# Antibody variants against a Lactobacillus IS110-like transposase domain

The target is the transposase IS110-like N-terminal domain-containing protein from Lactobacillus.

Target sequence: MKQNIIFGIDVSSKSSTVCVVIDRIKQGETFKITNDSFGYQDLLDRLNQYLITPLVVFEATGVYSLSLQAFFRRLSYQVFKA

Starting antibody Fv, with heavy (HC) and light (LC) chains each numbered sequentially: VH: EVQLQESGPSLVKPSQTLSLTCSVTGDSRSMLMWSWIRKFPGNKLEYMGYIAGPTMAFYHPSLKSRISITRDTSKNQYYLQLNSVTTEDTATYYCASYTLDVWGAGTTVTVSS VL: DIVLTQSPATLSVTPGDSVSLSCRASQSVRNHLHWYQQKSHESPRLLIKYASELLSGIPSRFSGSGSGTDFTLSINSVETEDFGMYFCQQRNPYSNTFGGGTKLEIK

The predicted pose of the binder on its target:
Amino acid sequence: MKQNIIFGIDVSSKSSTVCVVIDRIKQGETFKITNDSFGYQDLLDRLNQYLITPLVVFEATGVYSLSLQAFFRRLSYQVFKA
Amino acid sequence: EVQLQESGPSLVKPSQTLSLTCSVTGDSRSMLMWSWIRKFPGNKLEYMGYIAGPTMAFYHPSLKSRISITRDTSKNQYYLQLNSVTTEDTATYYCASYTLDVWGAGTTVTVSS
Amino acid sequence: DIVLTQSPATLSVTPGDSVSLSCRASQSVRNHLHWYQQKSHESPRLLIKYASELLSGIPSRFSGSGSGTDFTLSINSVETEDFGMYFCQQRNPYSNTFGGGTKLEIK
Repeated sequence: MKQNIIFGIDVSSKSSTVCVVIDRIKQGETFKITNDSFGYQDLLDRLNQYLITPLVVFEATGVYSLSLQAFFRRLSYQVFKA
Repeated sequence: EVQLQESGPSLVKPSQTLSLTCSVTGDSRSMLMWSWIRKFPGNKLEYMGYIAGPTMAFYHPSLKSRISITRDTSKNQYYLQLNSVTTEDTATYYCASYTLDVWGAGTTVTVSS
Repeated sequence: DIVLTQSPATLSVTPGDSVSLSCRASQSVRNHLHWYQQKSHESPRLLIKYASELLSGIPSRFSGSGSGTDFTLSINSVETEDFGMYFCQQRNPYSNTFGGGTKLEIK
């Protein structure tokens, strides 16, 4: 059966905290990415490590997630707001 | 093991469209993003672009008007189309994973009359 | 766009020598700089990712260093199988460029 891979992203002002969950089991420790092209590239490289497309779910207050949303929209990568 | 193999014509005439196929085998059929790179005579590498998800592609600005990268997930293939080629498009063309840790063998395409 | 300038263009050495190859970026890429080897009649092979992370299966005589704009690939005690082209590459979602390459050849 295919694995269910979820990247949960908690977006704040300068950085975002990412948690990876596979089949409801947290994978390792959470990590941070900067809210810029460098941080999004790190995130994209991690997403590309998997054989199936991970589900990306994010939570943010106010405008802090706009750059993250724009990034995934340009890739046609469907993301979901918690 | 992921394996990539390019296929297509080795000779294309100027003004024609170059069409190449990348066939992916192994456990990578659902990988998110794939790239095309070419190497010119004289050992210069150019990153041509990538495809993300079902339809989104990003292209080198100099190629944007004449390049298309597409995929067929049911066949586990992705494609390069380069319109209106000239002799300057003579190169070895590679497909690769987005992170460039897996490369195809490459296919040499000559653009000549 | 981000330009990567590799130097020297050609480096002629005897097996056993230790060498350093330079890559300079036109603006900071932090640690998002990767190194590739391409031998004659082969596809490029990723050696080092993120400036200094050696890929599994790559000999420990290879190492990478640097951050920002100045990066170095080092080879301790060059072996005959190391001759070929070496490329640096930077990658971000909107820009992906290679350096012009350094040819490592036998003296």

All structures, and all gains and losses in binding, were computed rather than measured.

## Loops facing the target's helices

The first variant was HC L32→I/A52→D/Y98→L. L32 had rested against target Y77 and A52 against L75, while Y98 had hydrogen-bonded to Q41 and lain against Q41, L44 and N48. Predicted affinity decreased, so the starting design was kept. I32 and D52 only grazed the target, and L98 lost contact. Losing the tyrosine's ring and hydroxyl plausibly mattered, though no substitution was isolated.

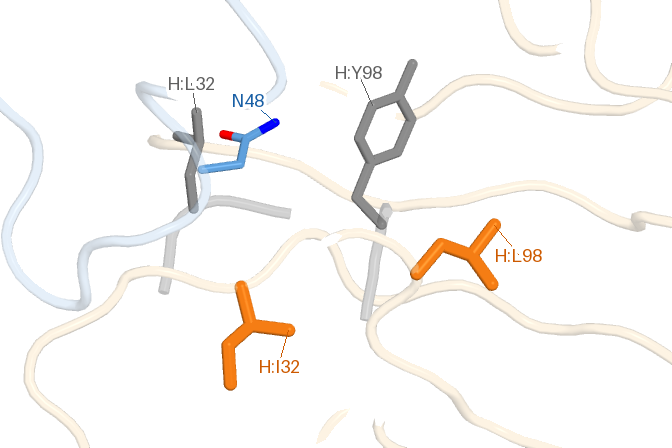
HC L32→I/Y98→L near target N48, with the old binder overlaid on the new pose, old side chains gray, new ones orange and target residues blue. Throughout, dashed lines are the polar contacts of just the one model drawn; the text follows the consensus of the predictions, so the two can differ.

HC A52→S with LC N31→K changed the alanine beside target L75 and a CDR-L1 residue without lasting contacts. The pair was predicted to be harmless but no improvement, and was not kept. S52 stayed against L75 and hydrogen-bonded to its backbone, while K31 engaged nothing.

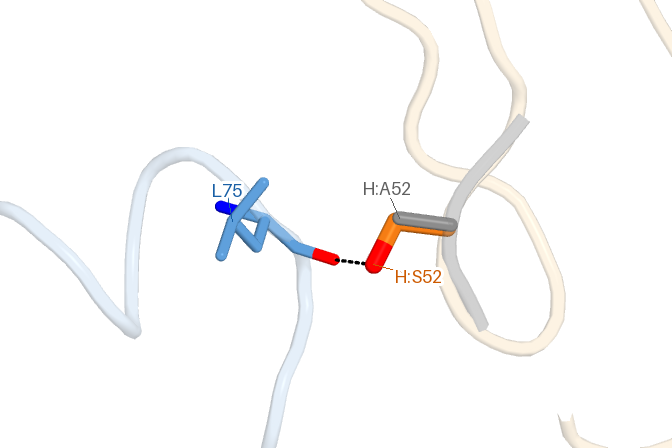
HC A52→S beside target L75.

In HC R29→I/A52→S/F58→Y, only the alanine had touched the target, at L75. This variant was predicted to bind better and became the best design so far. S52 again bonded to the L75 backbone, but I29 and Y58 made no lasting contact. Since the serine had brought no gain before, the other two may have acted through loop shape; the contacts do not settle it.

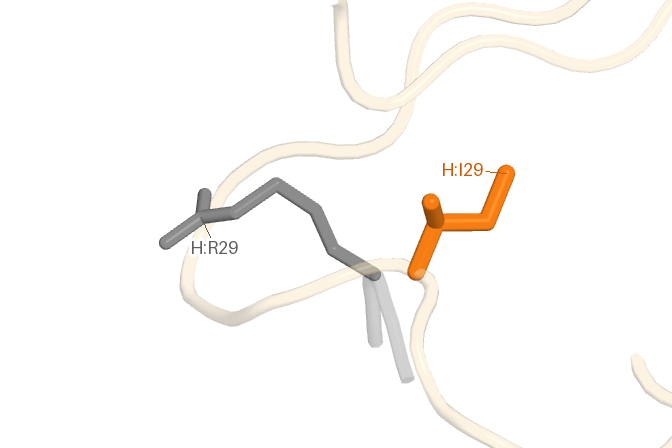
HC R29→I, with no target residue close enough to draw.

Next came LC S28→A/Y50→F/P93→G. S28 had brushed target F38, Y50 had lain against D45 and hydrogen-bonded to it, and P93 had touched F71. The result was expected to be a much weaker binder and was discarded. A28 still brushed F38, F50 only skimmed D42 and D45, and G93 traded F71 for a backbone bond to Q41. Phenylalanine lacks a hydroxyl for the aspartate, and glycine lacks proline's rigid, nonpolar ring, so either could be responsible.

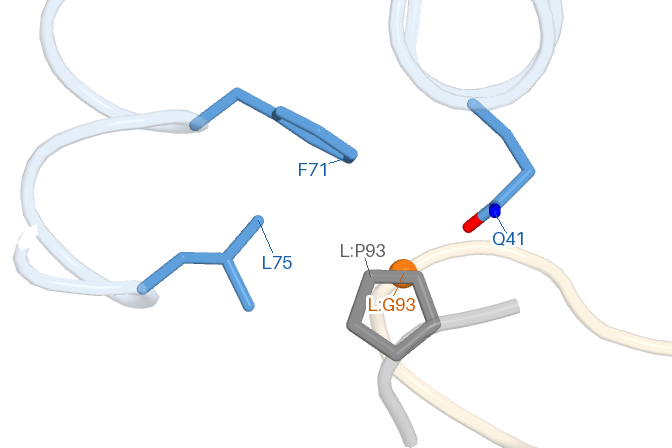
LC P93→G with target Q41, F71 and L75.

## CDR-H2 and CDR-H1 beside the target's loops

HC P54→D replaced a CDR-H2 proline that had no lasting target contact. Predicted affinity increased, and the substitution was carried forward. D54 made no contact either, but HC T55 gained a hydrogen bond to target S76, HC A57 a backbone bond to R74, and HC L32 a contact with T53, while a few other contacts disappeared. Removing proline probably let the loop settle differently.

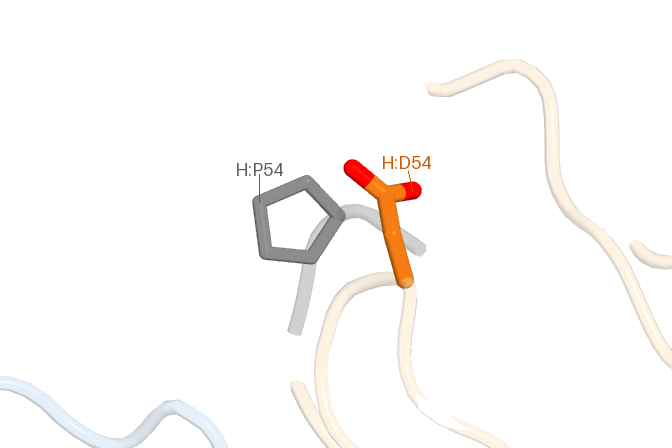
HC P54→D, with no target residue within drawing range.

HC S28→G/S30→T altered CDR-H1, where S28 had been free of the target and the S30 backbone had bonded to target T53. The pair was predicted to be helpful, giving a new best design so far. T30 kept that bond, added one from its side chain to the T53 backbone, and paired backbone to backbone with L51. G28 lightly touched L51 and I52. Flexible glycine and β-branched threonine may together have fitted the loop to this exposed backbone.

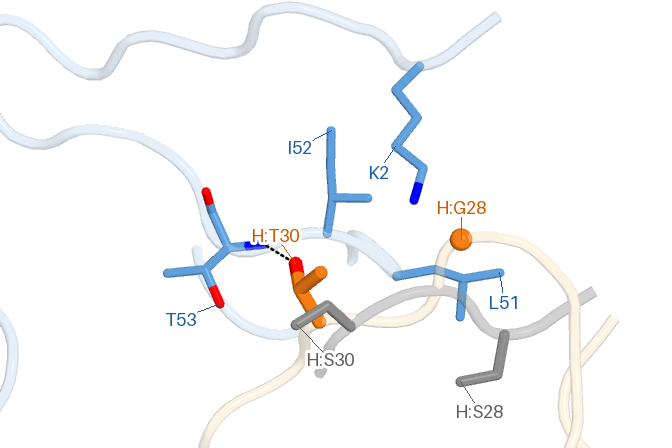
HC S28→G/S30→T with target K2, L51, I52 and T53.

HC M31→R was then combined with LC N31→K. The methionine had lain against target L51 and shared a backbone hydrogen bond with it; the asparagine had no partner. Predicted binding was essentially unchanged, and neither was adopted. R31 still leaned on L51 but bonded to the backbone of target Y50 instead, apparently an even exchange. K31 stayed unengaged.

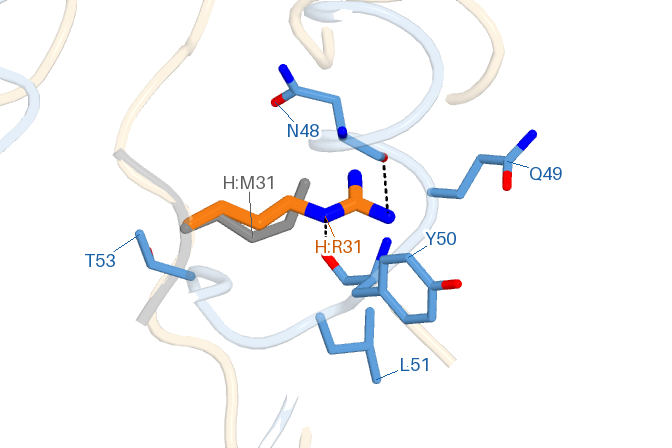
HC M31→R with target N48, Q49, Y50, L51 and T53.

HC D54→E lengthened an acidic side chain that made no contact. Predicted affinity held steady, so aspartate stayed. E54 merely brushed target S76, consistent with this position affecting loop shape more than recognition.

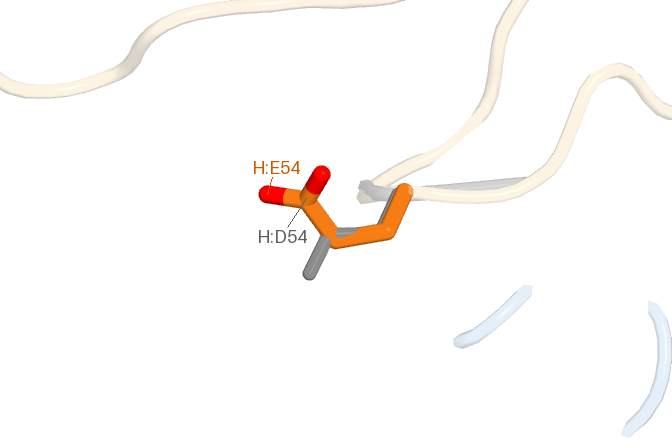
HC D54→E, with no target residue near enough to show.

## Contacts across both chains

Another variant joined HC S52→R/Y98→S with LC R30→Y. S52 had touched target L75 and bonded to its backbone, and Y98 had engaged Q41, L44 and N48. R30 had formed a salt bridge with D36 and lain against F38. Predicted affinity fell sharply, and the variant was dropped. No reliable complex could be modelled. Crowding at HC 52, a lost ring and a lost charge were all possible causes.

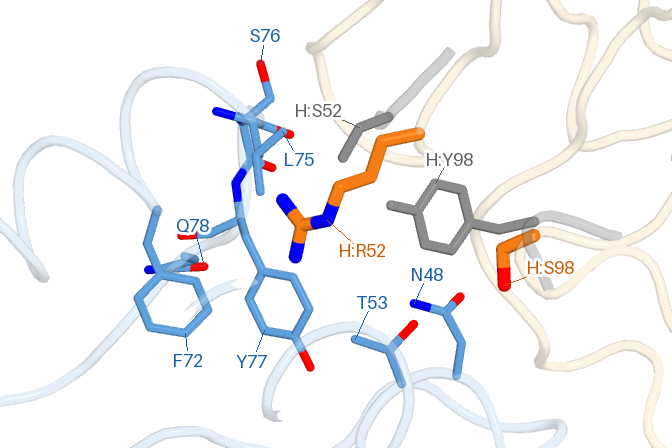
HC S52→R/Y98→S overlaid on the earlier design's pose, with target residues including N48, L75, S76 and Y77.

HC M31→R/D101→K again replaced the methionine at target L51, this time also reversing a CDR-H3 charge that had no target partner. It was predicted to bind about equally well and was set aside. R31 bonded to the target Y50 backbone, perhaps offsetting its lost contact with L51. K101 touched nothing consistently.

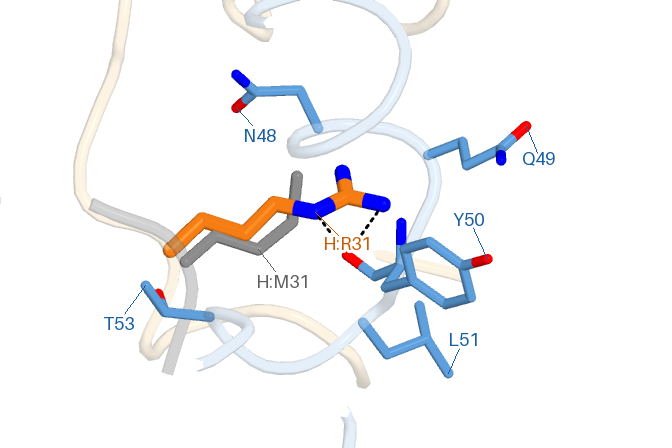
HC M31→R, from the variant with HC D101→K, near target Y50 and L51.

HC M31→R/D101→K with LC N31→K brought those substitutions together; of the old residues, only M31 had held the target, at L51. Again no change in affinity was predicted, and the best design so far stood. R31 reached both L51 and the target Y50 backbone, HC T30 lost two hydrogen bonds, and neither lysine found a partner. Added positive charge seemed to offer nothing here.

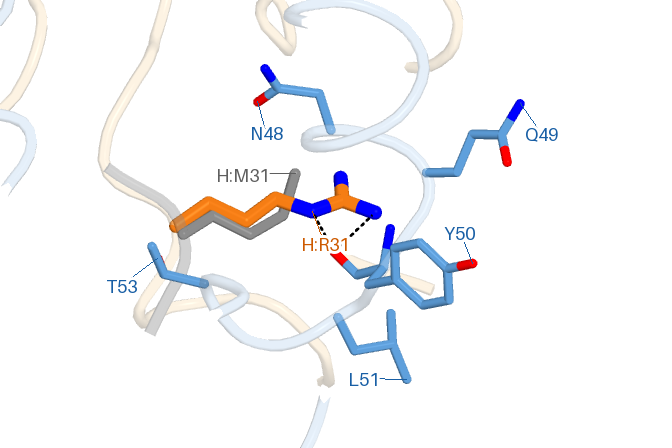
HC M31→R, from the variant with both lysines, near target Y50 and L51.

HC S52→A with LC R30→W removed the hydroxyl bonded to target L75 and the arginine at D36 and F38. This variant was predicted to bind far worse and was rejected. Its placement on the target was uncertain. Alanine had been tolerated at HC 52 in the starting design, so suspicion fell mainly on tryptophan, which cannot form the salt bridge.

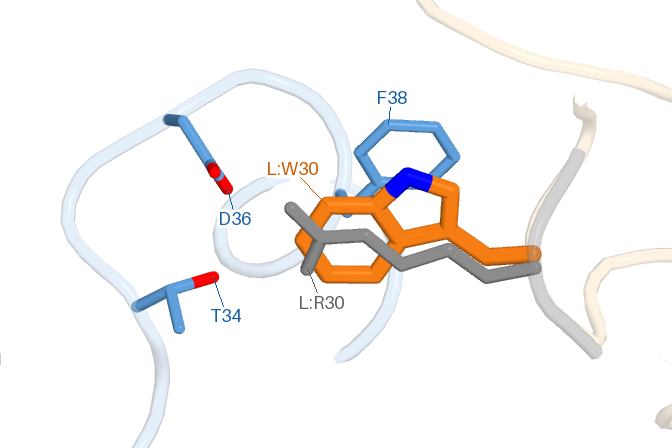
LC R30→W overlaid on the earlier design's pose, with target T34, D36 and F38.

In HC G28→K/I29→L/S52→Q, the first two residues had been at the fringe of target L51, and the serine had bonded to the L75 backbone. A much weaker binder was expected, and it was not retained. K28 grazed L51, L29 lost touch, and Q52 only skimmed L75, S76 and Y77. HC T30 also lost its bonds to target T53. The larger side chains at 28 and 52 may have displaced both loops.

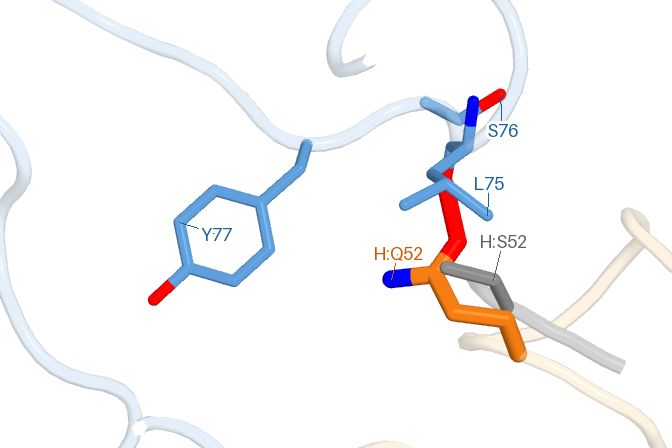
HC S52→Q with target L75, S76 and Y77.

LC H32→R/P93→S changed a histidine that had touched target F38 and Q41 and bonded to D42, and a proline nestled against S37, Q41 and F71. The pair was predicted to be harmful and was left behind. R32 formed salt bridges with D42 and D45, and S93 hydrogen-bonded to Q41, but their contacts with F38, S37 and F71 vanished. The new polar bonds apparently did not repay the lost packing.

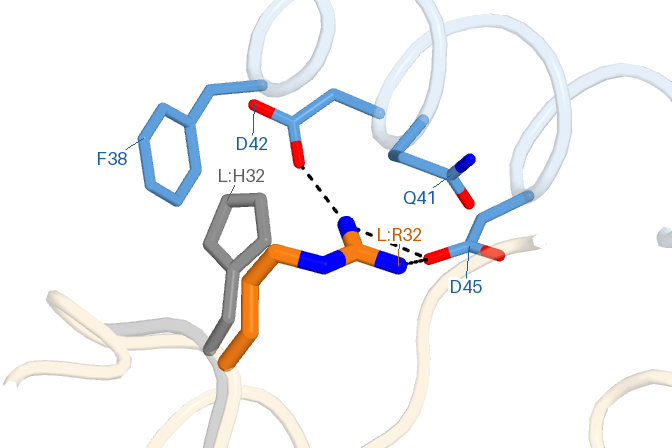
LC H32→R with target F38, Q41, D42 and D45.

HC Y50→W enlarged an aromatic residue resting on target L75. Predicted affinity decreased greatly, so tyrosine remained. W50 touched L44 as well as L75, while LC Y50 lost its packing against target D45. The bulkier ring may have shifted the whole fit, although the contacts hardly explain so large a drop.

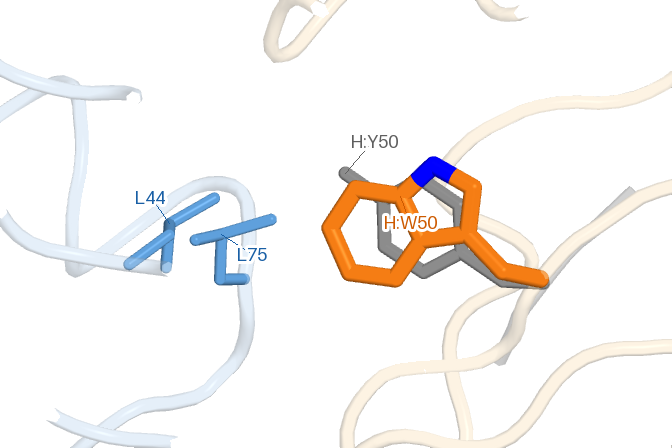
HC Y50→W with target L44 and L75.

## The side chains of CDR-H1

HC L32→I, now alone, replaced the leucine touching target T53 and Y77. It was predicted to be neutral and was not adopted. I32 kept only Y77, while HC M31 gained contact with target N48. This tolerance suggested that the first variant had suffered mainly from its other substitutions, albeit in a different background.

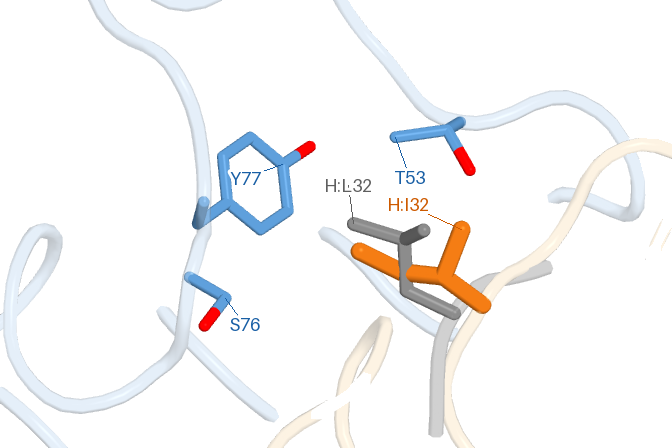
HC L32→I with target T53, S76 and Y77.

HC M31→S shortened the residue that lay against target L51 and paired with its backbone. The variant was predicted to bind worse, so methionine stayed. S31 preserved the backbone bond but lost the side-chain contact. Methionine and arginine are both long enough to reach this target loop, and serine probably was not.

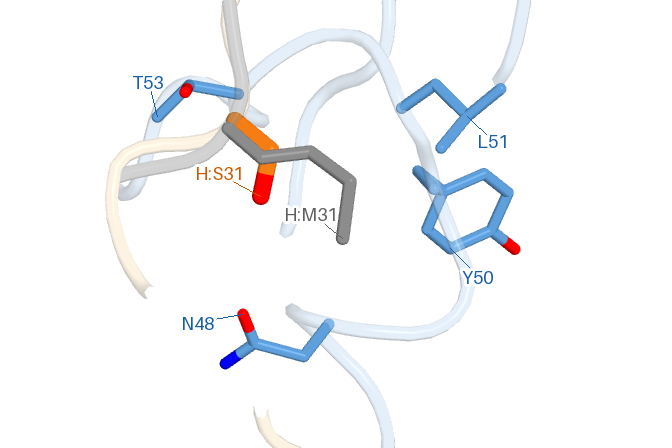
HC M31→S with target N48, Y50, L51 and T53.

## The interface as a whole

The best design overall carried HC S28→G/R29→I/S30→T/A52→S/P54→D/F58→Y and an unchanged LC. It was predicted to bind far better than the starting design, with a confidently modelled interface.

Final sequence: VH: EVQLQESGPSLVKPSQTLSLTCSVTGDGITMLMWSWIRKFPGNKLEYMGYISGDTMAYYHPSLKSRISITRDTSKNQYYLQLNSVTTEDTATYYCASYTLDVWGAGTTVTVSS VL: DIVLTQSPATLSVTPGDSVSLSCRASQSVRNHLHWYQQKSHESPRLLIKYASELLSGIPSRFSGSGSGTDFTLSINSVETEDFGMYFCQQRNPYSNTFGGGTKLEIK

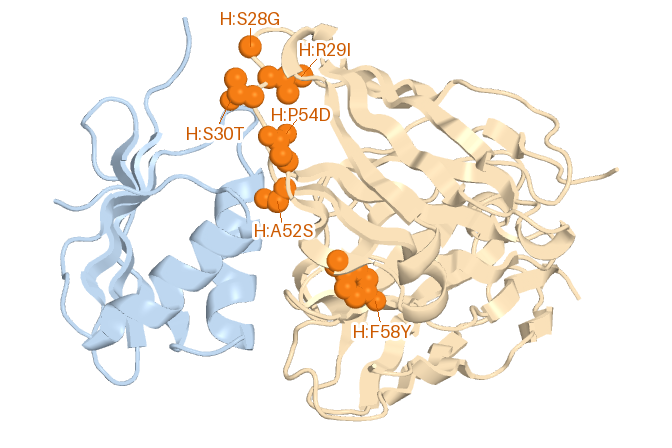
The final complex, with the target pale blue, the binder pale orange and side chains that differ from the start as orange spheres.

Along the target's helix from S37 to N48, the predictions favor rings combined with well-placed polar groups: HC Y98 at Q41, L44 and N48, LC H32 at F38 and D42, LC Y50 at D42 and D45, and LC P93 at S37, Q41 and F71. Arginines at LC 30 and 91 complement target D36 and D45. Most evidence for keeping these residues came from combined substitutions, and LC R91 was never varied.

At target L51 and T53, the predictions favor backbone pairing by CDR-H1, with glycine and threonine at HC 28 and 30, a long side chain at 31 and a branched nonpolar one at 32. Around target L75 and S76, they favor tyrosine at HC 50, a small residue at 52, and aspartate or glutamate rather than proline at 54. They argue against extra bulk beside L75, aromatic replacements for LC R30, shortening HC M31 to serine, and trading snug nonpolar contacts for additional polar bonds.